The target is ribosome-binding factor A from the Parcubacteria group.

Target sequence: MSNFRDIKIENRVKELSASFIEREASPSSLITVTRVLMSKDSKKAKIMISVLPKEKENAAYGFIKRNLGEMRKYISSSLKINPIPFLDVEIDEGEKNRQKIDELLNNS

Starting nanobody, numbered sequentially along the chain: QVKLEESGGGLVQAGGSLRLSCAASGRTSSIHNFGWFRQTPGKERELVAAIRLMRGSTHYADSVKGRFTISRDNAKSTVYLQMNSLKPEDTAVYYCAAVDLGISKLYWGPGTQVTVSS

Structure prediction before any mutation:
């Protein structure tokens, strides 16, 4: 279980990573930061994303993966905590499946 | 939260034009990324056009380049899709989608029908 401090950090990292992506990523896809998963020692944060359309998924993932250092720098400039967790990115397969189900249900 | 609503769909002859609107209401201050998708029965939703509101950068599917233009109003709460030189294959339900950066959530509108007759 995350403690209160970790939940606050997760929310700020989630907001700031989403802002970085909105500012810097190609407009060819809609990228949603769905969750941030902090390691137990709070030294690592995994940025979970979903991407629409699916065909742009690899390009969006690759862009973010290549720019994790710049993203960390952006987040660091906005937070007073030091050190900022090291970042990684991963496709949120659970959220991708939920969005697919929602599409099917809403097309009735 | 945020509600999206499309308008401006309808029946038009091939070669004609329509302008779709996507109005965002509610807590819209953190909505910064919009897309127009379209869907025909039995197929997945296709991205048609997208805009990043911060920089105004845009993207279009190859099938609509040069014919469709995505734009926004000054308040950034309404996004438009100008559709010119319409073809029967543009017939679809058009959906607006938006990403809320503040809570990292994707919203969809209910869709608007566009029908292009030959």
């Amino acid at each position: 279980m995350s403690n209160f401090r970790d939940i606050k950090i997760e929310n700020r990292v989630k907001e700031l990573s989403a802002s970085f992506i909105e500012r810097e990523a190609s407009p060819s896809s809609l990228i949603t930061v769905t969750r941030v998963l902090m390691s137990k020692d709070s030294k690592k944060a995994k940025i979970m994303i979903s991407v629409l359309p699916k065909e742009k998924e690899n390009a969006a993932y690759g862009f973010i993966k290549r720019n994790l250092g710049e993203m960390r720098k952006y987040i660091s400039s906005s937070l007073k905590i030091n050190p900022i967790p090291f970042l990684d990115v991963e496709i949120d397969e659970g959220e991708k499946n939920r969005q697919k189900i929602d599409e099917l249900l809403n097309n009735s | 939260q945020v509600k999206l609503e499309e308008s401006g769909g309808g029946l038009v002859q091939a070669g004609g034009s329509l302008r779709l609107s996507c109005a965002a209401s509610g807590r819209t201050s953190s909505i910064h990324n919009f897309g127009w998708f379209r869907q025909t029965p039995g197929k997945e939703r296709e991205l048609v056009a997208a805009i990043r509101l911060m920089r105004g950068s845009t993207h279009y599917a190859d099938s609509v380049k040069g014919r469709f233009t995505i734009s926004r109003d000054n308040a950034k709460s309404t996004v438009y899709l100008q559709m010119n030189s319409l073809k029967p294959e543009d017939t679809a339900v058009y959906y607006c989608a938006a990403v809320d950066l503040g809570i990292s959530k994707l919203y969809w509108g209910p869709g608007t029908q566009v029908t292009v007759s030959s």

All structures and binding outcomes here are computed predictions, and none has been measured.

## Candidate 1: position 54

Changing M to R at position 54, in CDR2, brings a large predicted loss. The methionine lies against target E22 and R23. With arginine, no reliable complex emerges, leaving no new contacts to explain the result. The starting design remains the parent sequence.

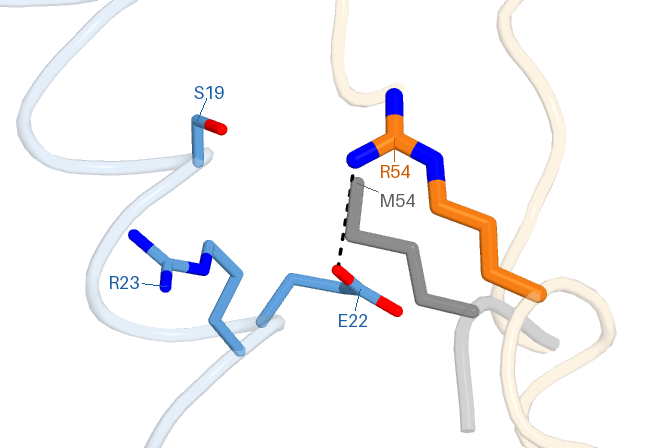
M to R at position 54 near target E22 and R23, with the old side chain gray, the new one orange and target residues blue. The close-ups each come from a single predicted structure, whose polar contacts are dashed; only those that persist from model to model count as bonds in the text.

## Candidate 2: position 50

A to I at position 50, in CDR2, yields a predicted gain. Alanine only grazes target P27, whereas isoleucine rests against target P27, S29 and L30. Binder N33 also gains contact with that leucine. The larger hydrophobic side chain probably fills spare room beside this target loop. This candidate becomes the parent sequence.

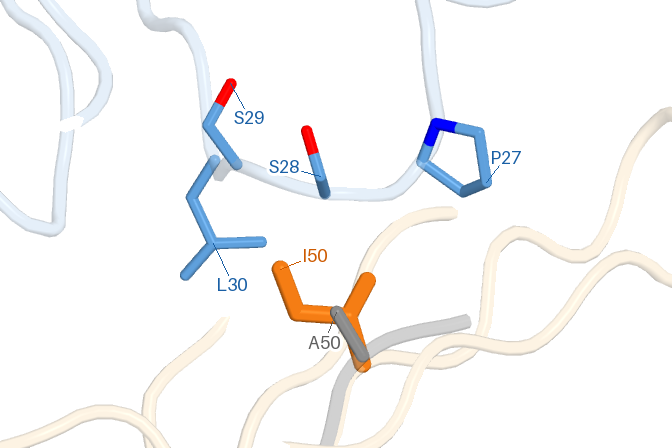
A to I at position 50, beside target P27, S29 and L30.

## Candidate 3: position 101

With L to K at position 101, in CDR3, predicted binding is essentially unchanged. Lysine trades leucine's packing against target E22 for a hydrogen bond to target S19, while binder R52 loses its bond to the target S29 backbone. These changes may offset each other, and leucine stays.

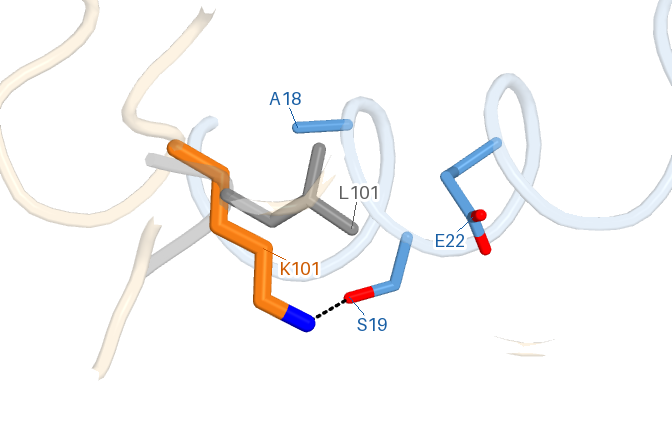
L to K at position 101, near target A18, S19 and E22.

## Candidate 4: positions 33 and 55

N to F at position 33 (CDR1) and R to Q at position 55 (CDR2) together cause a large predicted loss. In the parent sequence, N33 hydrogen-bonds to target E22, and R55 forms a salt bridge with target E24. Phenylalanine cannot make that bond, and glutamine lacks the charge. The candidate has no dependable pose and is dropped, though neither substitution can be blamed individually.

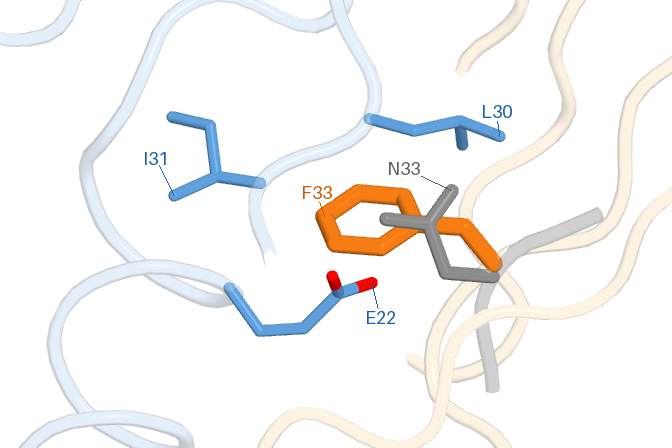
N to F at position 33, overlaid on the parent pose near target E22, L30 and I31.

## Candidate 5: position 101

L to V at position 101 makes no appreciable difference to predicted binding. Valine keeps the contact with target E22 and also meets target A18, so a shorter hydrophobic side chain appears sufficient on this helix. The parent sequence stands.

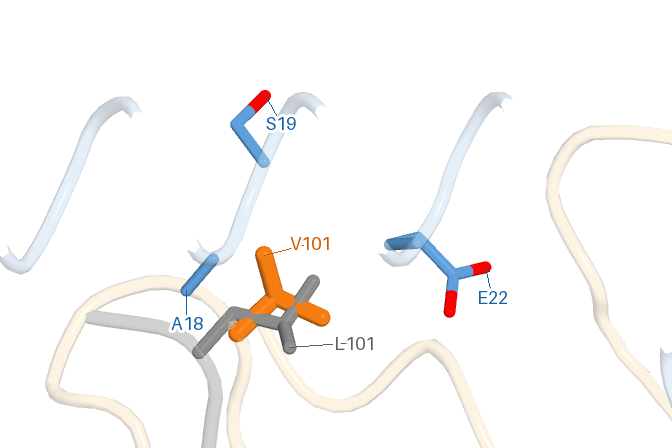
V in place of L at position 101, by target A18 and E22.

## Candidate 6: position 101

For L to M at position 101, the prediction stays level. Flexible methionine lies against target A18 and E22, and binder E44 gains a salt bridge to target K54. The added contacts bring no evident advantage, so leucine is retained.

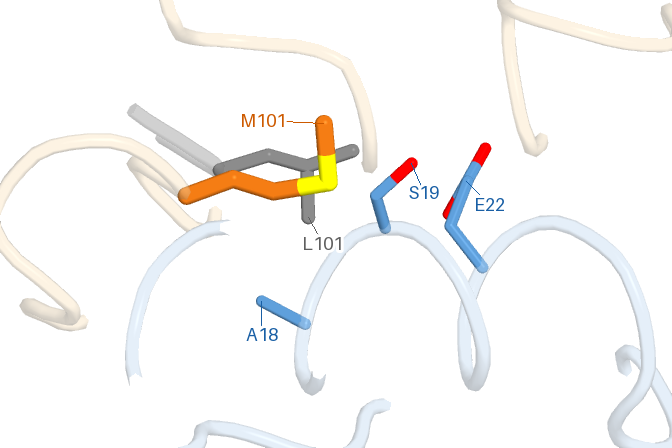
M in place of L at position 101, by target A18 and E22.

## Candidate 7: positions 35 and 106

A large predicted loss follows from G to P at position 35 (CDR1) plus L to M at position 106 (CDR3). Both original residues only skim target L30, with L106 also near target T32, L52 and Q99. No convincing complex forms. Proline could distort the nanobody's strand, but its effect cannot be separated from methionine's. Both are discarded.

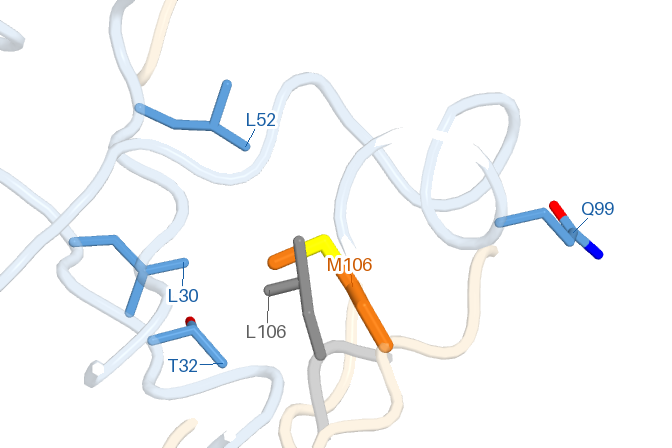
L to M at position 106, with target L30, T32, L52 and Q99.

## Candidate 8: positions 34 and 52

Combining F to Y at position 34 (CDR1) with R to G at position 52 (CDR2) produces a large predicted loss. F34 hardly reaches target L30, but R52 forms a salt bridge with target E22 and hydrogen-bonds to the target backbone at A25, S26 and S29. Removing that side chain plausibly explains why no reliable pose remains, although tyrosine may contribute. Neither substitution is kept.

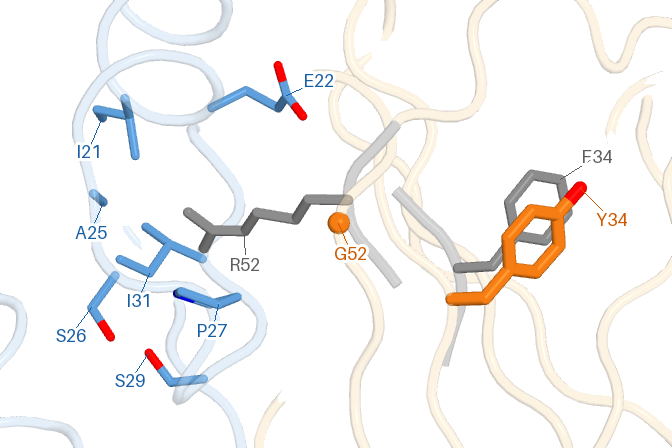
R to G at position 52 and F to Y at position 34, with target E22, P27 and neighbors.

## Candidate 9: positions 32 and 103

H to F at position 32 (CDR1), paired with I to A at position 103 (CDR3), gives a predicted gain. Phenylalanine packs against target E22, which histidine only brushes. Alanine gives up isoleucine's faint contact with target K14, and binder E44 gains a salt bridge to target K54. Either substitution could be responsible, and both enter the parent sequence.

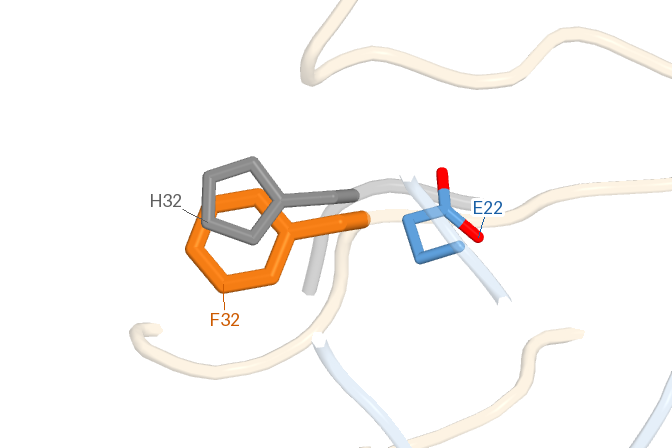
H to F at position 32, next to target E22.

## Candidate 10: position 52

The substitution R to E at position 52 results in a large predicted loss. Arginine donates hydrogen bonds to the target backbone at I21, E22, A25, S26 and S29. Glutamate cannot donate to those carbonyl oxygens and would put negative charge beside target E22, which likely explains the absence of a credible complex. Arginine stays.

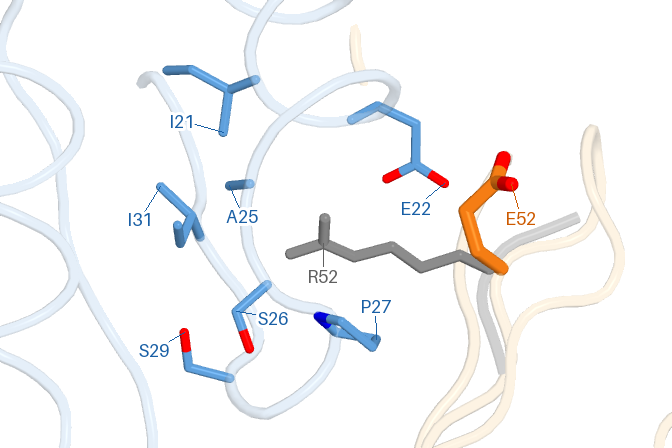
R to E at position 52, overlaid on the parent pose near target E22, A25, S26 and S29.

## Candidate 11: position 104

Predicted binding holds steady with S to Y at position 104, in CDR3. Serine touches target K14 and T34 and hydrogen-bonds to the target V33 backbone. Tyrosine loses that bond but extends the packing to target E15. The site seems to accept bulk without rewarding it, and the parent sequence is unchanged.

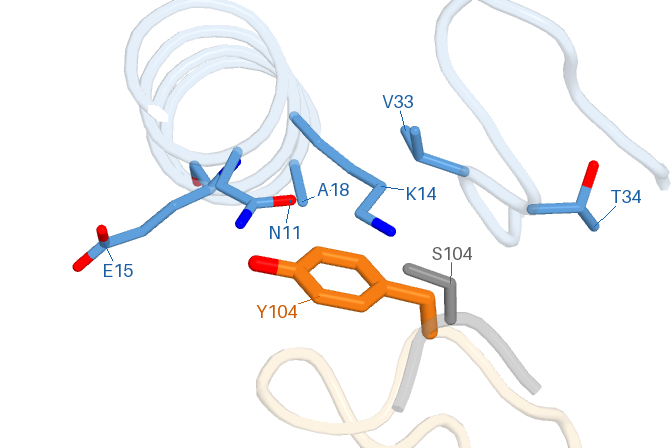
S to Y at position 104, among target K14, E15, V33 and T34.

## Candidate 12: position 106

L to Y at position 106 leads to a predicted loss. Where leucine sits loosely, tyrosine packs against target L30, T32, S50, L52 and Q99 and hydrogen-bonds to the target backbone. Elsewhere, however, binder R55 loses its salt bridge to target E24, and binder S104 leaves target K14. The ring may shift the nanobody, improving the local fit at the expense of the whole. Leucine is retained.

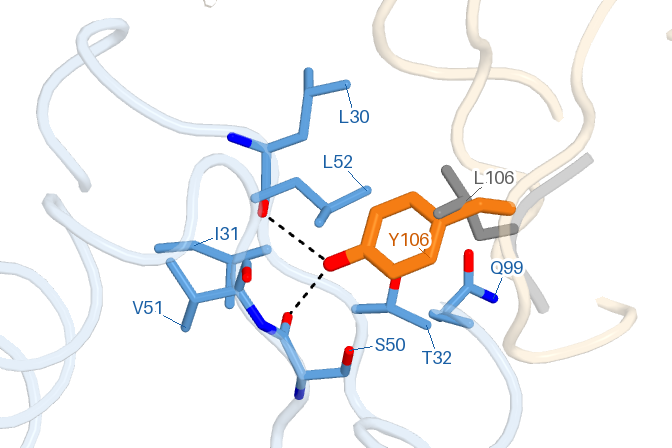
L to Y at position 106, near target L30, T32, S50 and L52.

## Candidate 13: position 104

A predicted gain comes from S to G at position 104. Glycine gives up serine's hydrogen bond to target V33 and only brushes the surface. Meanwhile, new backbone hydrogen bonds link binder A103 to target K14 and binder L53 to target E22. Glycine's flexibility may let CDR3 settle in a way that serine and tyrosine do not. This is the new parent sequence.

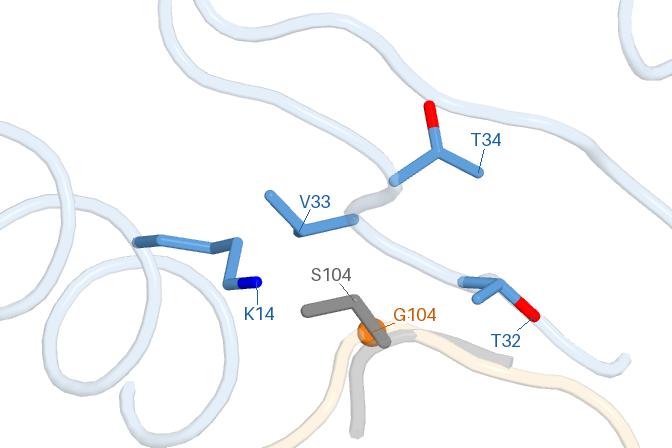
S to G at position 104, beside target K14, T32, V33 and T34.

## Candidate 14: position 54

On the current parent sequence, M to R at position 54 leaves predicted binding about the same. Arginine forms a salt bridge with target E22 but sits near the positive target R23, and binder R52 and L53 lose hydrogen bonds. Methionine stays. The contrast with candidate 1 suggests that the intervening substitutions make the interface more tolerant.

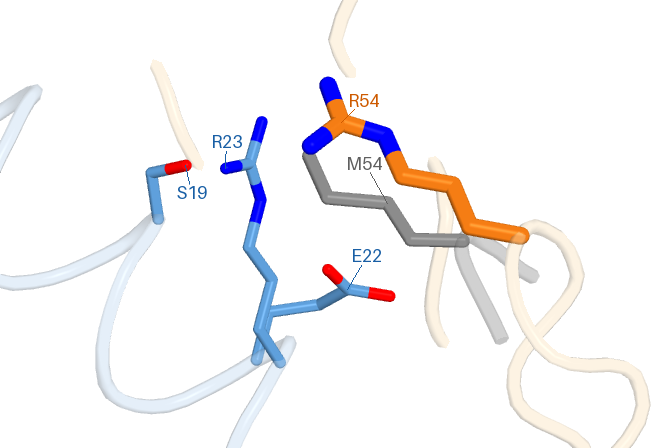
M to R at position 54, alongside target S19, E22 and R23.

## Candidate 15: position 52

Substituting R to F at position 52 incurs a predicted loss. The ring still rests on target P27 but cannot reproduce arginine's hydrogen bonds. Binder R55 picks up bonds to the target backbone at E22 and A25, apparently without compensating fully. As with glycine and glutamate, the missing donors are the likely problem, and arginine is kept.

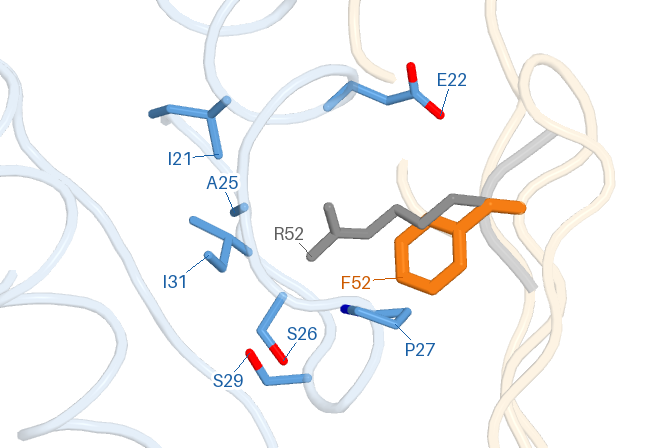
R to F at position 52, with target E22, A25, P27 and S29.

## Candidate 16: position 101

L to K at position 101, now on the updated parent sequence, is neutral in the prediction. Lysine hydrogen-bonds to target S19 in place of leucine's packing on target A18 and E22. This position seems exposed enough to accept a charge, but the substitution is not adopted.

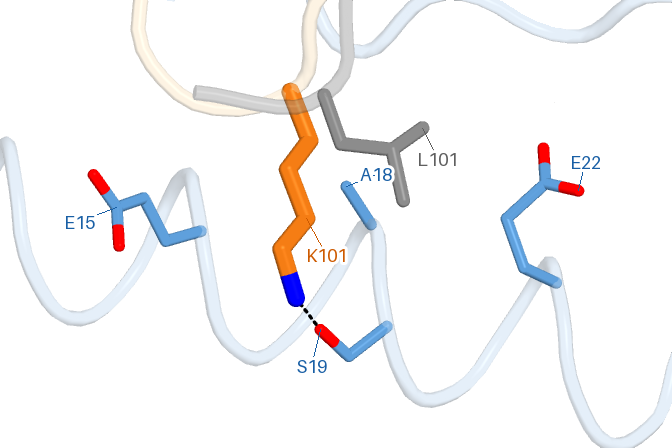
L to K at position 101, with target E15, A18, S19 and E22.

## Candidate 17: position 101

No clear predicted change accompanies L to I at position 101. Isoleucine keeps the contact with target A18 and exchanges target E22 for S19. Like the other replacements here, it suggests that exact side-chain shape matters little. Leucine remains.

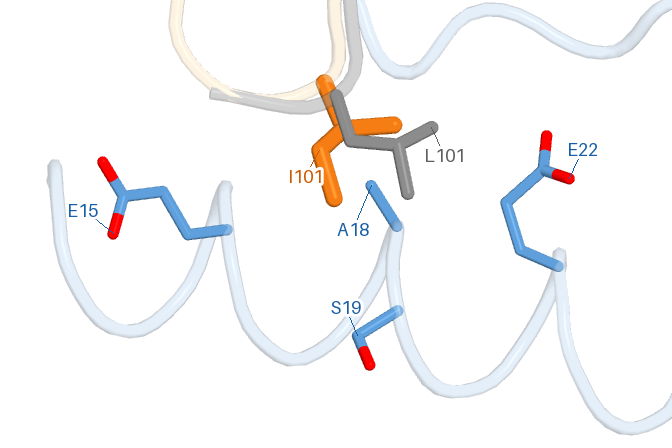
L to I at position 101, near target A18, S19 and E22.

## Candidate 18: positions 55 and 102

R to D at position 55 and G to A at position 102 (CDR3) jointly leave the prediction about level. Aspartate makes no lasting contact, giving up arginine's salt bridge to target E24 but also its like-charge proximity to target R23, effects that may cancel. Alanine, like glycine, only skims target K14 and E15. Neither is carried forward.

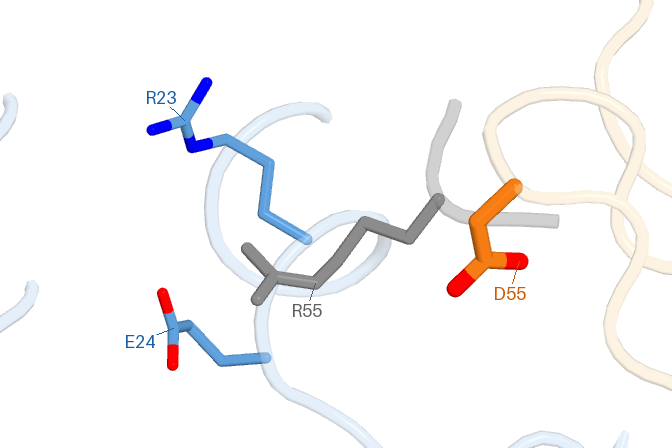
R to D at position 55, near target R23 and E24.

## The resulting design

Candidate 13 is the best design, with a confidently modelled interface and a large predicted gain over the start. It carries H to F at position 32, A to I at position 50, I to A at position 103 and S to G at position 104.

Final sequence: QVKLEESGGGLVQAGGSLRLSCAASGRTSSIFNFGWFRQTPGKERELVAIIRLMRGSTHYADSVKGRFTISRDNAKSTVYLQMNSLKPEDTAVYYCAAVDLGAGKLYWGPGTQVTVSS

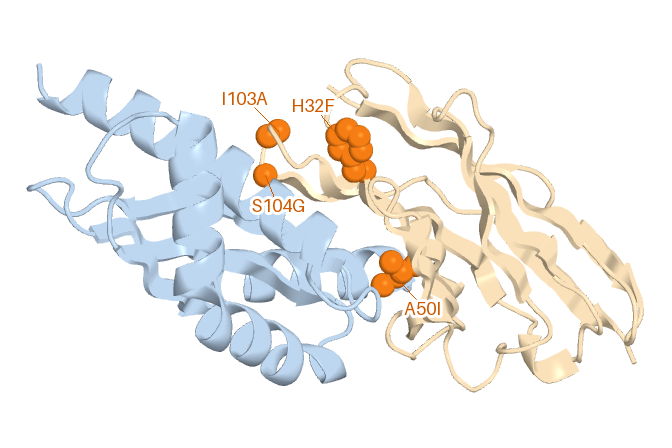
The final complex, with the target pale blue, the binder pale orange and side chains that differ from the start as orange spheres.

## What the target wants

The predictions favor arginine at binder position 52, donating hydrogen bonds to the target backbone between I21 and S29, and a hydrophobic isoleucine at position 50 against target P27 and L30. They also favor glycine at position 104 and, as a pair, phenylalanine at 32 with alanine at 103.

The nanobody framework contributes too, although these positions are untested: F37 and W108 cover target L52, L47 meets target P53, and E44 pairs with target K54 and K100. Binder position 101 tolerates varied hydrophobic residues or lysine, and the salt bridge from binder R55 appears dispensable in the final background.

The predictions argue against replacing binder R52, placing tyrosine at 106, or introducing the pairs F33 with Q55 and P35 with M106. Arginine at 54 offers no predicted benefit and can be costly. Overall, they favor preserving the hydrogen bonds around the target's A25–S29 loop over simply adding contacts.